# Designing a minibinder against very short patch repair endonuclease

The target is very short patch repair endonuclease, a bacterial enzyme that nicks DNA at T:G mismatches. Its binding site includes a basic patch (R22, R117, K118), an aromatic surface (F65, W66, F82, W83) and a loop running from C72 to N79. The binder is a helical protein of 81 residues that meets this site mainly through helices 2 and 3. None of these binders has been made or assayed, and every structure and binding effect is a prediction.

Target sequence: MDVKSKEARSKNMAAIKSRNTRVELKLRKALFAAGFRYRVNYKITGKPDIVFAGKKVAVFVDGCFWHACPVCYKEPENNREFWRKKISGNMERDLKVTRELEEAGWLVLRFWEHEVRKNTESVMEVIRTALAERSS

Starting binder: GEEEEREKLREEAEELKEIATEVAEKLKKLGDEDAEVPVDLAEDFAAIVDDFSIEEVLGFKEYLLSRLEEAKERLEELEAQ

Predicted complex (target, then binder):
């Protein structure tokens, strides 16, 4: 395997994260305006996009294509075996991260990018409810 | 070879960004602000052309084109009203 393939895989995750930053920023701005206080770049398993450390709530915003959103995702017709394996691997990693965080006492919330984009207030209400139910 | 294919994909990425922007502007003028925004997807496509494998880029392109076609169909519906 050449060096480009390994670097490309690394850059793929960085590019996906950069793209989610725009959608994350919309949610972060809405949360901040509503009085929420959160951490970003908090060093725990899976590097959640938004962390409420005191209540141990971790929030992920998942890209609809790369994480196979049931509403948005359409499997590419070309190279279906490759895509099924890639999506299966992504989903398996998501599950492993969620389980590890839950075993460490975290409540894990995962939102699709389309949900954040179209229904920001609903996403914030889910977060608000989760924080209220988590006694510190 | 591979570089020629990536050059064609770069050209397509710029073209698709322009098309997506135009479709999004037209939908907004017709009052459908809830329509899926293919502009973000076109920007994502442009961002991966040089760094992802050709297989991944082509798969994402299929996804983008599918979402853009849905937006064009919605635009056609609204223009027919």
């Amino acid at each position: 395997m050449d060096v480009k393939s390994k670097e490309a895989r690394s850059k793929n995750m960085a590019a996906i994260k950069s793209r989610n930053t725009r959608v994350e920023l919309k949610l972060r701005k809405a949360l901040f305006a509503a009085g929420f206080r959160y951490r970003v770049n908090y060093k725990i398993t899976g590097k959640p996009d938004i962390v409420f450390a005191g209540k141990k709530v971790a929030v992920f915003v998942d890209g609809c294509f790369w994480h196979a959103c049931p509403v948005c995702y359409k499997e590419p017709e070309n190279n279906r075996e490759f895509w099924r394996k890639k999506i299966s691997g992504n989903m398996e990693r998501d599950l492993k991260v969620t389980r590890e965080l839950e075993e460490a006492g975290w409540l894990v919330l995962r939102f699709w990018e389309h949900e954040v984009r179209k229904n920001t207030e609903s996403v914030m209400e889910v977060i608000r409810t989760a924080l209220a139910e988590r006694s510190s | 070879g591979e570089e020629e294919e990536r050059e064609k994909l770069r050209e397509e990425a710029e073209e698709l960004k322009e098309i997506a922007t135009e479709v999004a502007e037209k939908l907004k003028k017709l009052g459908d602000e809830d329509a899926e925004v293919p502009v973000d997807l076109a920007e994502d496509f442009a961002a991966i052309v040089d760094d992802f494998s050709i297989e991944e880029v082509l798969g994402f392109k299929e996804y983008l084109l599918s979402r853009l076609e849905e937006a064009k169909e919605r635009l056609e519906e609204l223009e027919a009203q």

Each variant is built on, and compared with, the best design so far, called the working design.

## The basic patch and the C72–N79 loop

The first variant is E36D, in binder helix 2, where the glutamate forms salt bridges with target R117 and K118. The ranking is essentially unchanged, and the working design keeps E36. The shorter aspartate only grazes R117, so these salt bridges appear to contribute little.

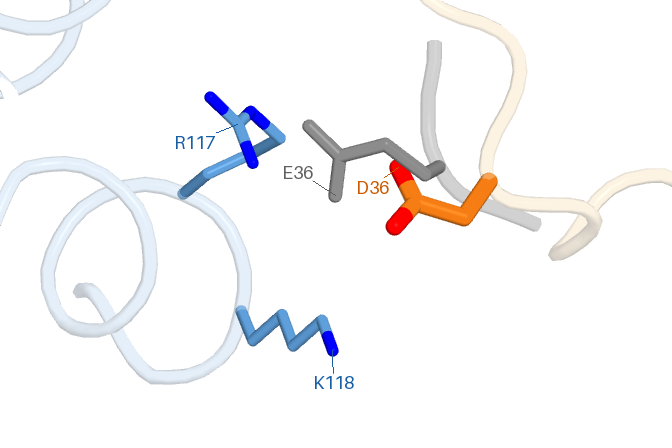
E36D near target R117 and K118, with the old side chain in gray, the new one in orange and target residues in blue. Only one of the repeated predictions is pictured each time, with dashes for its possible hydrogen bonds; only those that persist from model to model count as bonds in the text.

E62F+Y63E alters neighbors in helix 3. Binder E62 lies against target P76 and N78 and hydrogen-bonds to N78 and the backbone of E77, while binder Y63 rests on target F65. The variant ranks far lower. The prediction finds no reliable placement for it, so its contacts cannot be read. Phenylalanine cannot make the glutamate's hydrogen bonds, and position 63 trades a ring for a charge; either could be responsible.

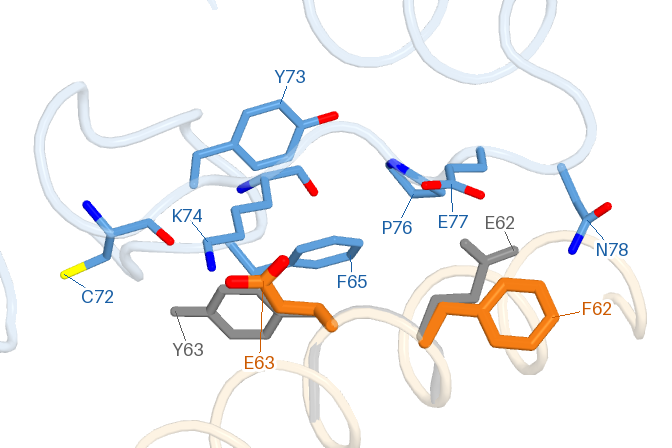
E62F+Y63E laid onto the earlier design's pose, with target F65, P76, E77 and N78.

Further along helix 3, E70L replaces a glutamate that pairs with target K74. The prediction comes out about level, and E70 stays. Leucine makes no lasting contact with the target, which suggests this ion pair is dispensable, as solvent-exposed ones often are.

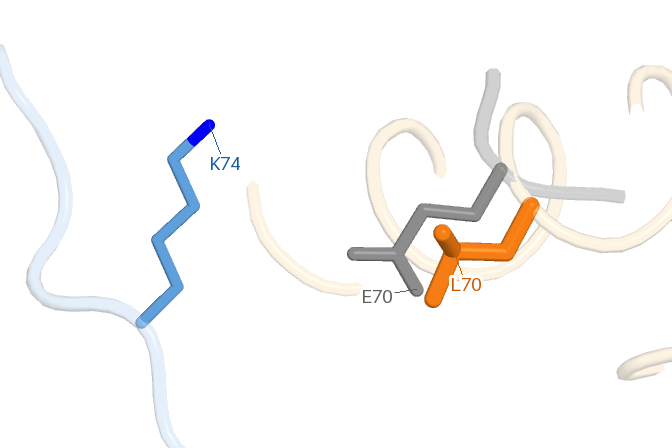
E70L beside target K74.

E36D+V37T combines shortening the partner of target R117 and K118 with replacing a helix 2 valine that has no consistent target contact. This variant comes out far ahead in the prediction and becomes the working design. Binder T37 hydrogen-bonds to R117 and lies against it, and binder D40 now rests on the same arginine. D36 only brushes target R22 and R117, and binder E55 loses a hydrogen bond to target N79. Since E36D alone is neutral, V37T is the likely source of the gain: threonine keeps valine's branched shape and adds a hydroxyl that can accept a hydrogen bond from arginine.

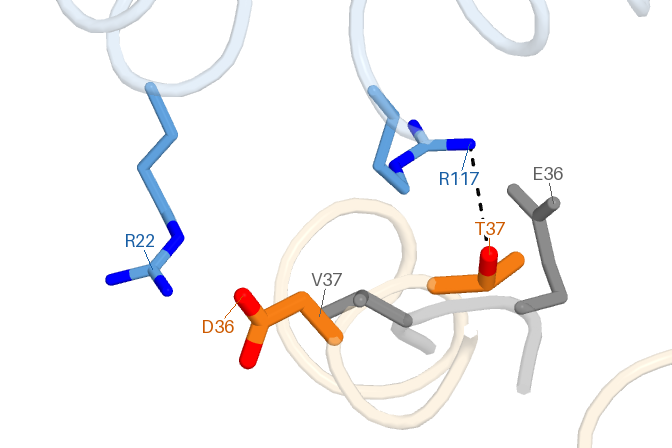
E36D+V37T near target R22 and R117, with the old binder laid onto the new pose.

In E43R+Y63S, the helix 2 glutamate being replaced leans on target R22 and forms a salt bridge with it, and the tyrosine contacts target F65. The pair is predicted to weaken binding greatly. Binder R43 puts a positive charge next to R22, S63 still touches F65 but with much less surface, and the hydrogen bond from binder T37 to target R117 disappears. Charge repulsion and the missing ring are both plausible causes.

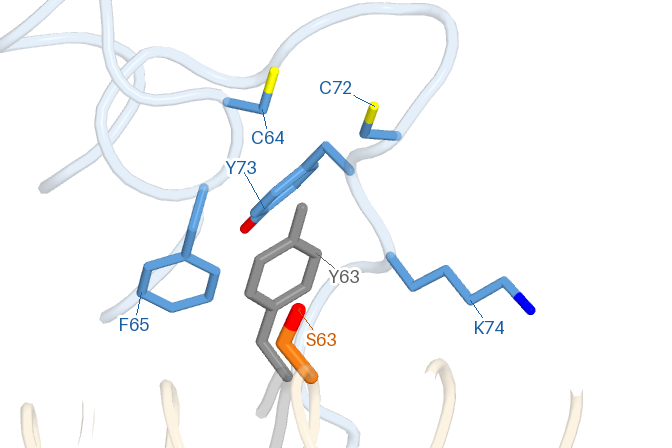
Y63S with target C64, F65, C72, Y73 and K74.

E62H changes only the glutamate that, in the working design, contacts target P76 and hydrogen-bonds to the N78 side chain and the backbone of E77 and N78. It underperforms badly in silico. Histidine rests against E77 but makes none of those hydrogen bonds, and contacts shift as far away as helix 2. A carboxylate is well suited to accepting hydrogen bonds from backbone NH groups, and E62 probably anchors the binder to this loop.

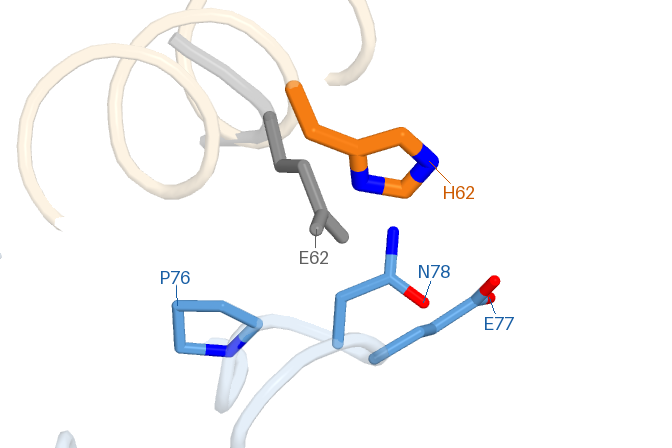
E62H at target P76, E77 and N78.

## Helix 2 and the loop that follows it

L41F+D51E changes a helix 2 leucine and a loop aspartate, neither in regular contact with the target. The variant ranks lower. Binder F41 reaches target E113 and R117, while E51 finds no partner. Binder D40 stops resting on R117, and binder E62 loses its packing against target N78. The added ring may crowd the arrangement around R117, though its effect is not separated from that of D51E.

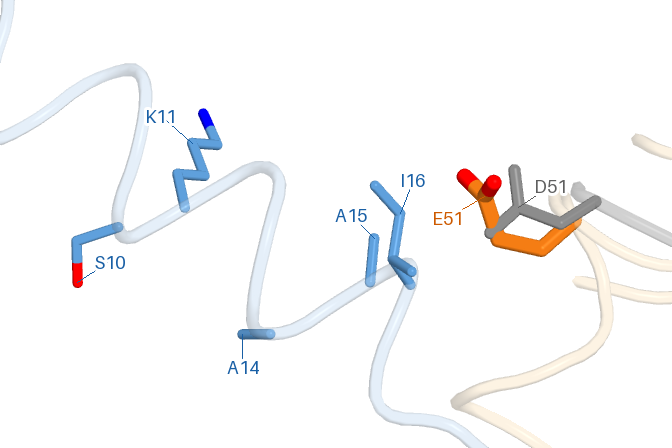
D51E near target S10, K11, A14, A15 and I16.

T37I+A47V, both in helix 2, replaces the threonine hydrogen-bonded to target R117 and an alanine that has no stable target contact. The combination is expected to hurt binding. Binder I37 still lies against R117 but cannot hydrogen-bond to it, binder D40 again loses its packing there, and V47 picks up target I16. The result fits a role for the hydroxyl at 37, although A47V may share the cost.

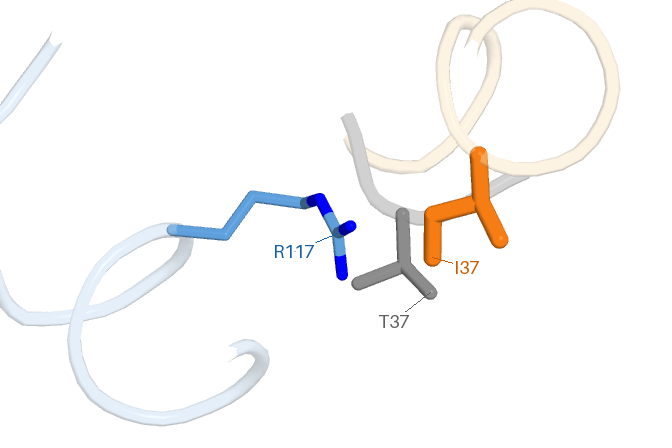
T37I beside target R117.

## The aromatic surface and its surroundings

E56M concerns a helix 3 glutamate that lies against target W66, F82, W83 and K86 and forms a salt bridge with the lysine. It ranks about even with the working design, which keeps E56. Methionine touches the same residues without the salt bridge, and binder E55 regains its hydrogen bond to target N79. A long, flexible side chain seems to serve here with or without a charge.

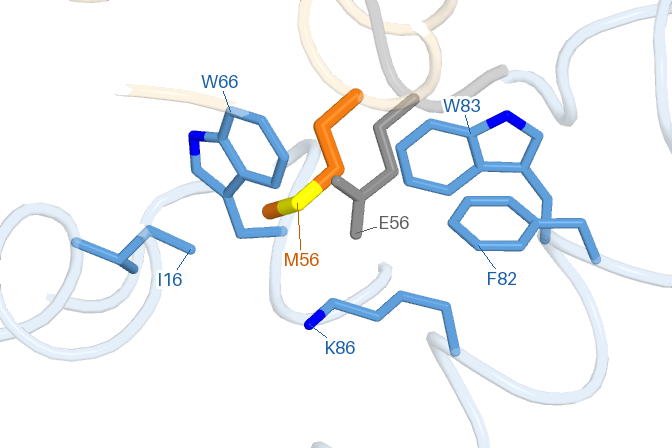
E56M among target I16, W66, F82, W83 and K86.

F52V+E70F replaces a loop phenylalanine resting on target W66 and the glutamate paired with target K74. The predicted effect is negligible, and neither substitution is kept. Neither new residue holds a target contact. Elsewhere, binder D40 gains a salt bridge with target K26, and binder D44 reaches target T21 and the backbone of R22. Either the lost contacts matter little or these gains offset them.

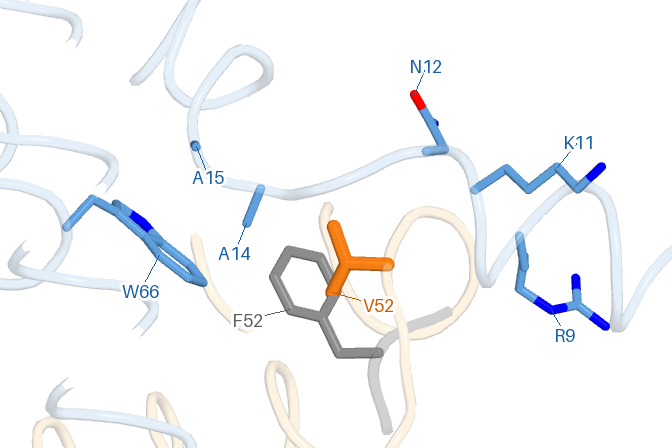
F52V with target R9, K11, N12, A14, A15 and W66.

E56D+E62N shortens both the glutamate on the target's aromatic surface and the one hydrogen-bonded to the target's E77–N78 segment. The variant falls far behind in the prediction, and the binder shifts position. Binder D56 retains only target F82, N62 hardly reaches target N78, and binder T37 leaves target R117. Both new side chains are probably too short, but E62H shows that a change at 62 alone can cause a large drop, so the cost of E56D is unknown.

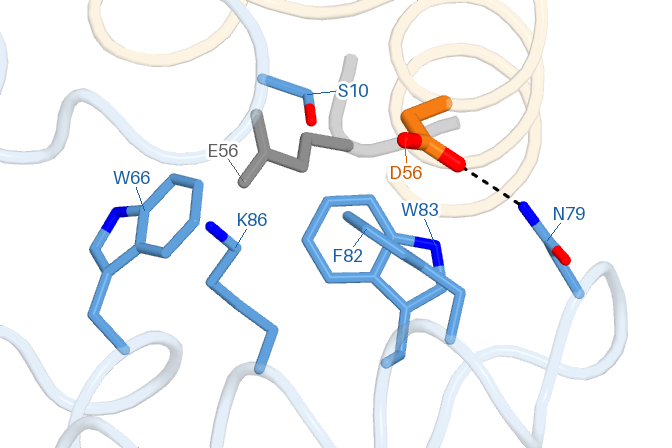
E56D with target S10, W66, N79, F82, W83 and K86.

F60L+Y63W changes two helix 3 aromatics: F60 sits on target F65 and W66, and Y63 on target F65. The pair underperforms in silico. Binder L60 keeps both partners, and W63 extends to target C72, Y73 and K74. However, binder S66 loses its hydrogen bond to K74, and binder E62 loses its packing on target N78 and sits close to the like charge of target E77. The bulky indole may disturb the fit along the loop, or leucine may cover the aromatic surface less well.

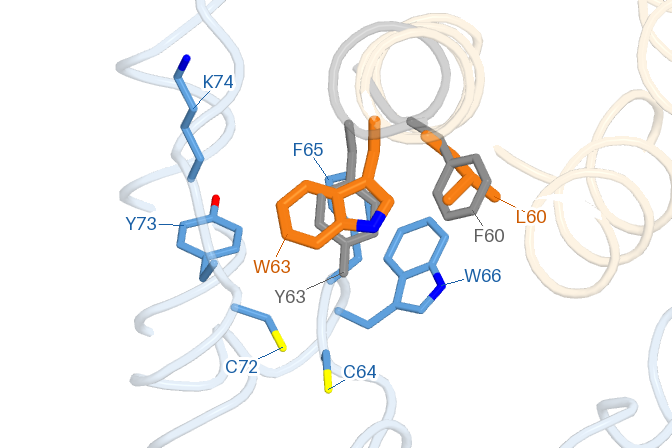
F60L+Y63W against target F65, W66, C72, Y73 and K74.

## The polar flanks

E62K reverses the charge of the glutamate that hydrogen-bonds to target E77 and N78. It is predicted to weaken binding sharply. The lysine scarcely meets N78, the binder moves, and its D40 and E55 lose their packing on target R22 and F82, respectively. Lysine has the length but cannot accept hydrogen bonds, and any attraction to the acidic E77 apparently fails to compensate.

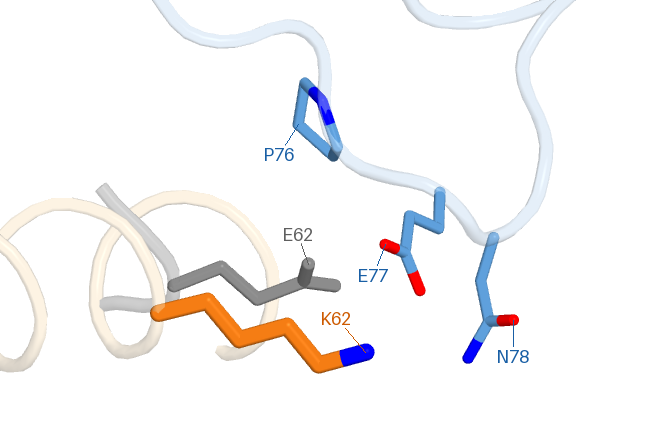
E62K at target P76, E77 and N78.

D40N+E62A removes two binder carboxylates. D40, in helix 2, forms salt bridges with target R22 and R117, and E62 holds the target loop. The variant ranks far below the working design, with no dependable bound structure to inspect. Losing E62 could account for this alone, so the value of the charge at 40 remains open.

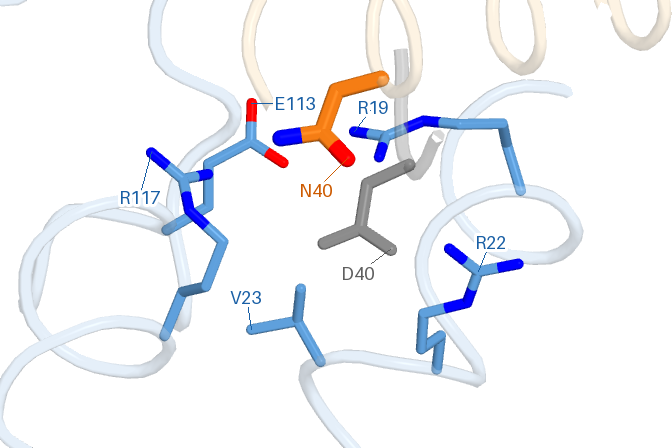
D40N with target R19, R22, V23, E113 and R117.

E5I+D36E changes a helix 1 glutamate with no settled target contact and the aspartate that skims target R22 and R117. The ranking hardly moves, and the working design stays as it is. Binder I5 makes no contact, while E36 forms a salt bridge with R22. Position 36 seems to accept either acid, which further supports V37T as the source of the earlier gain.

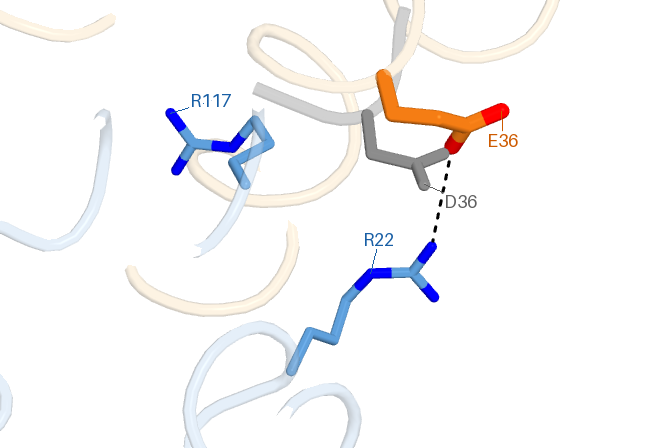
D36E near target R22 and R117.

D40E+E70P lengthens the aspartate that bridges target R22 and R117 and replaces the helix 3 glutamate paired with target K74. It is expected to hurt binding severely. Binder E40 keeps the salt bridge to R117 and touches R22 without pairing with it. P70 has no target contact, and binder S66 and E62 lose, respectively, the hydrogen bond to K74 and the packing on target N78. Because leucine and phenylalanine are tolerated at 70, the lost ion pair there is an unlikely cause. Proline may distort the helix, and glutamate may fit poorly between the arginines.

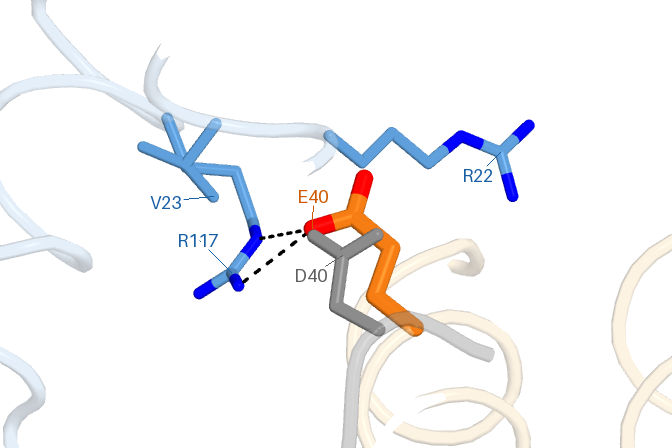
D40E with target R22, V23 and R117.

E55L replaces a helix 3 glutamate that rests on target F82. The variant outperforms the working design in silico and takes its place. Leucine lies against both F82 and target N79. A nonpolar side chain probably suits the phenyl ring better and avoids the cost of partly burying a charge.

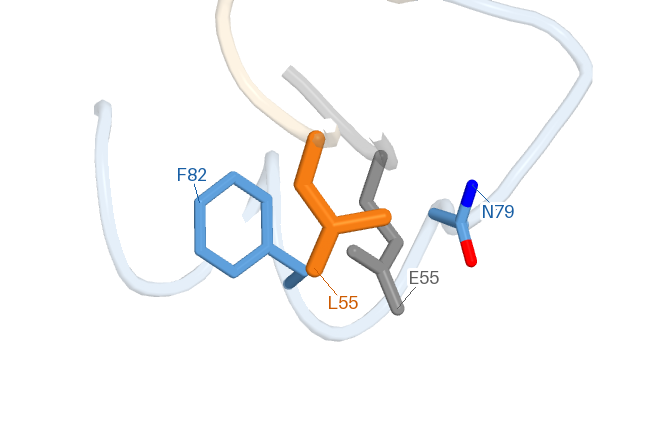
E55L against target N79 and F82.

## What the target wants from a binder

The best design overall carries E36D+V37T+E55L. It ranks far above the starting binder, and its interface is predicted with confidence.

Final binder: GEEEEREKLREEAEELKEIATEVAEKLKKLGDEDADTPVDLAEDFAAIVDDFSILEVLGFKEYLLSRLEEAKERLEELEAQ

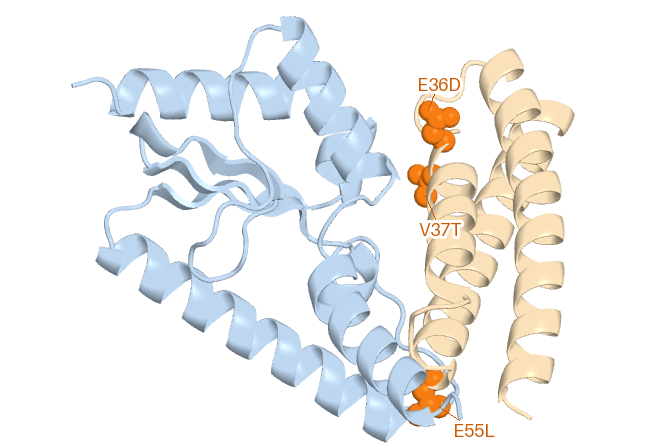
The final complex, with the target in pale blue, the binder in pale orange and the side chains that differ from the start as orange spheres.

At the target's E77–N78 segment, the predictions strongly favor glutamate at binder position 62, a long hydrogen-bond acceptor. Histidine and lysine each rank far lower alone, as does every pair that changes this residue.

At the basic patch, they favor threonine at binder 37, where a small hydroxyl-bearing side chain can engage target R117. Binder D40 and E43 complement the target's arginines and are best retained, although each is changed only alongside another substitution. Binder position 36 takes either acid.

On the aromatic surface, the predictions favor nonpolar leucine at binder 55 against target F82, and a long side chain, glutamate or methionine, at binder 56. Binder F60 and Y63 cover target F65 and W66, and no variant that changes them keeps pace. Binder positions 52 and 70 look more tolerant.

Beyond protecting E62, the paired variants suggest avoiding a positive charge beside target R22, extra bulk at binder 41 or 63, and proline in helix 3. Added contacts alone do not ensure stronger predicted binding, particularly when they come with losses at target R117 or N78.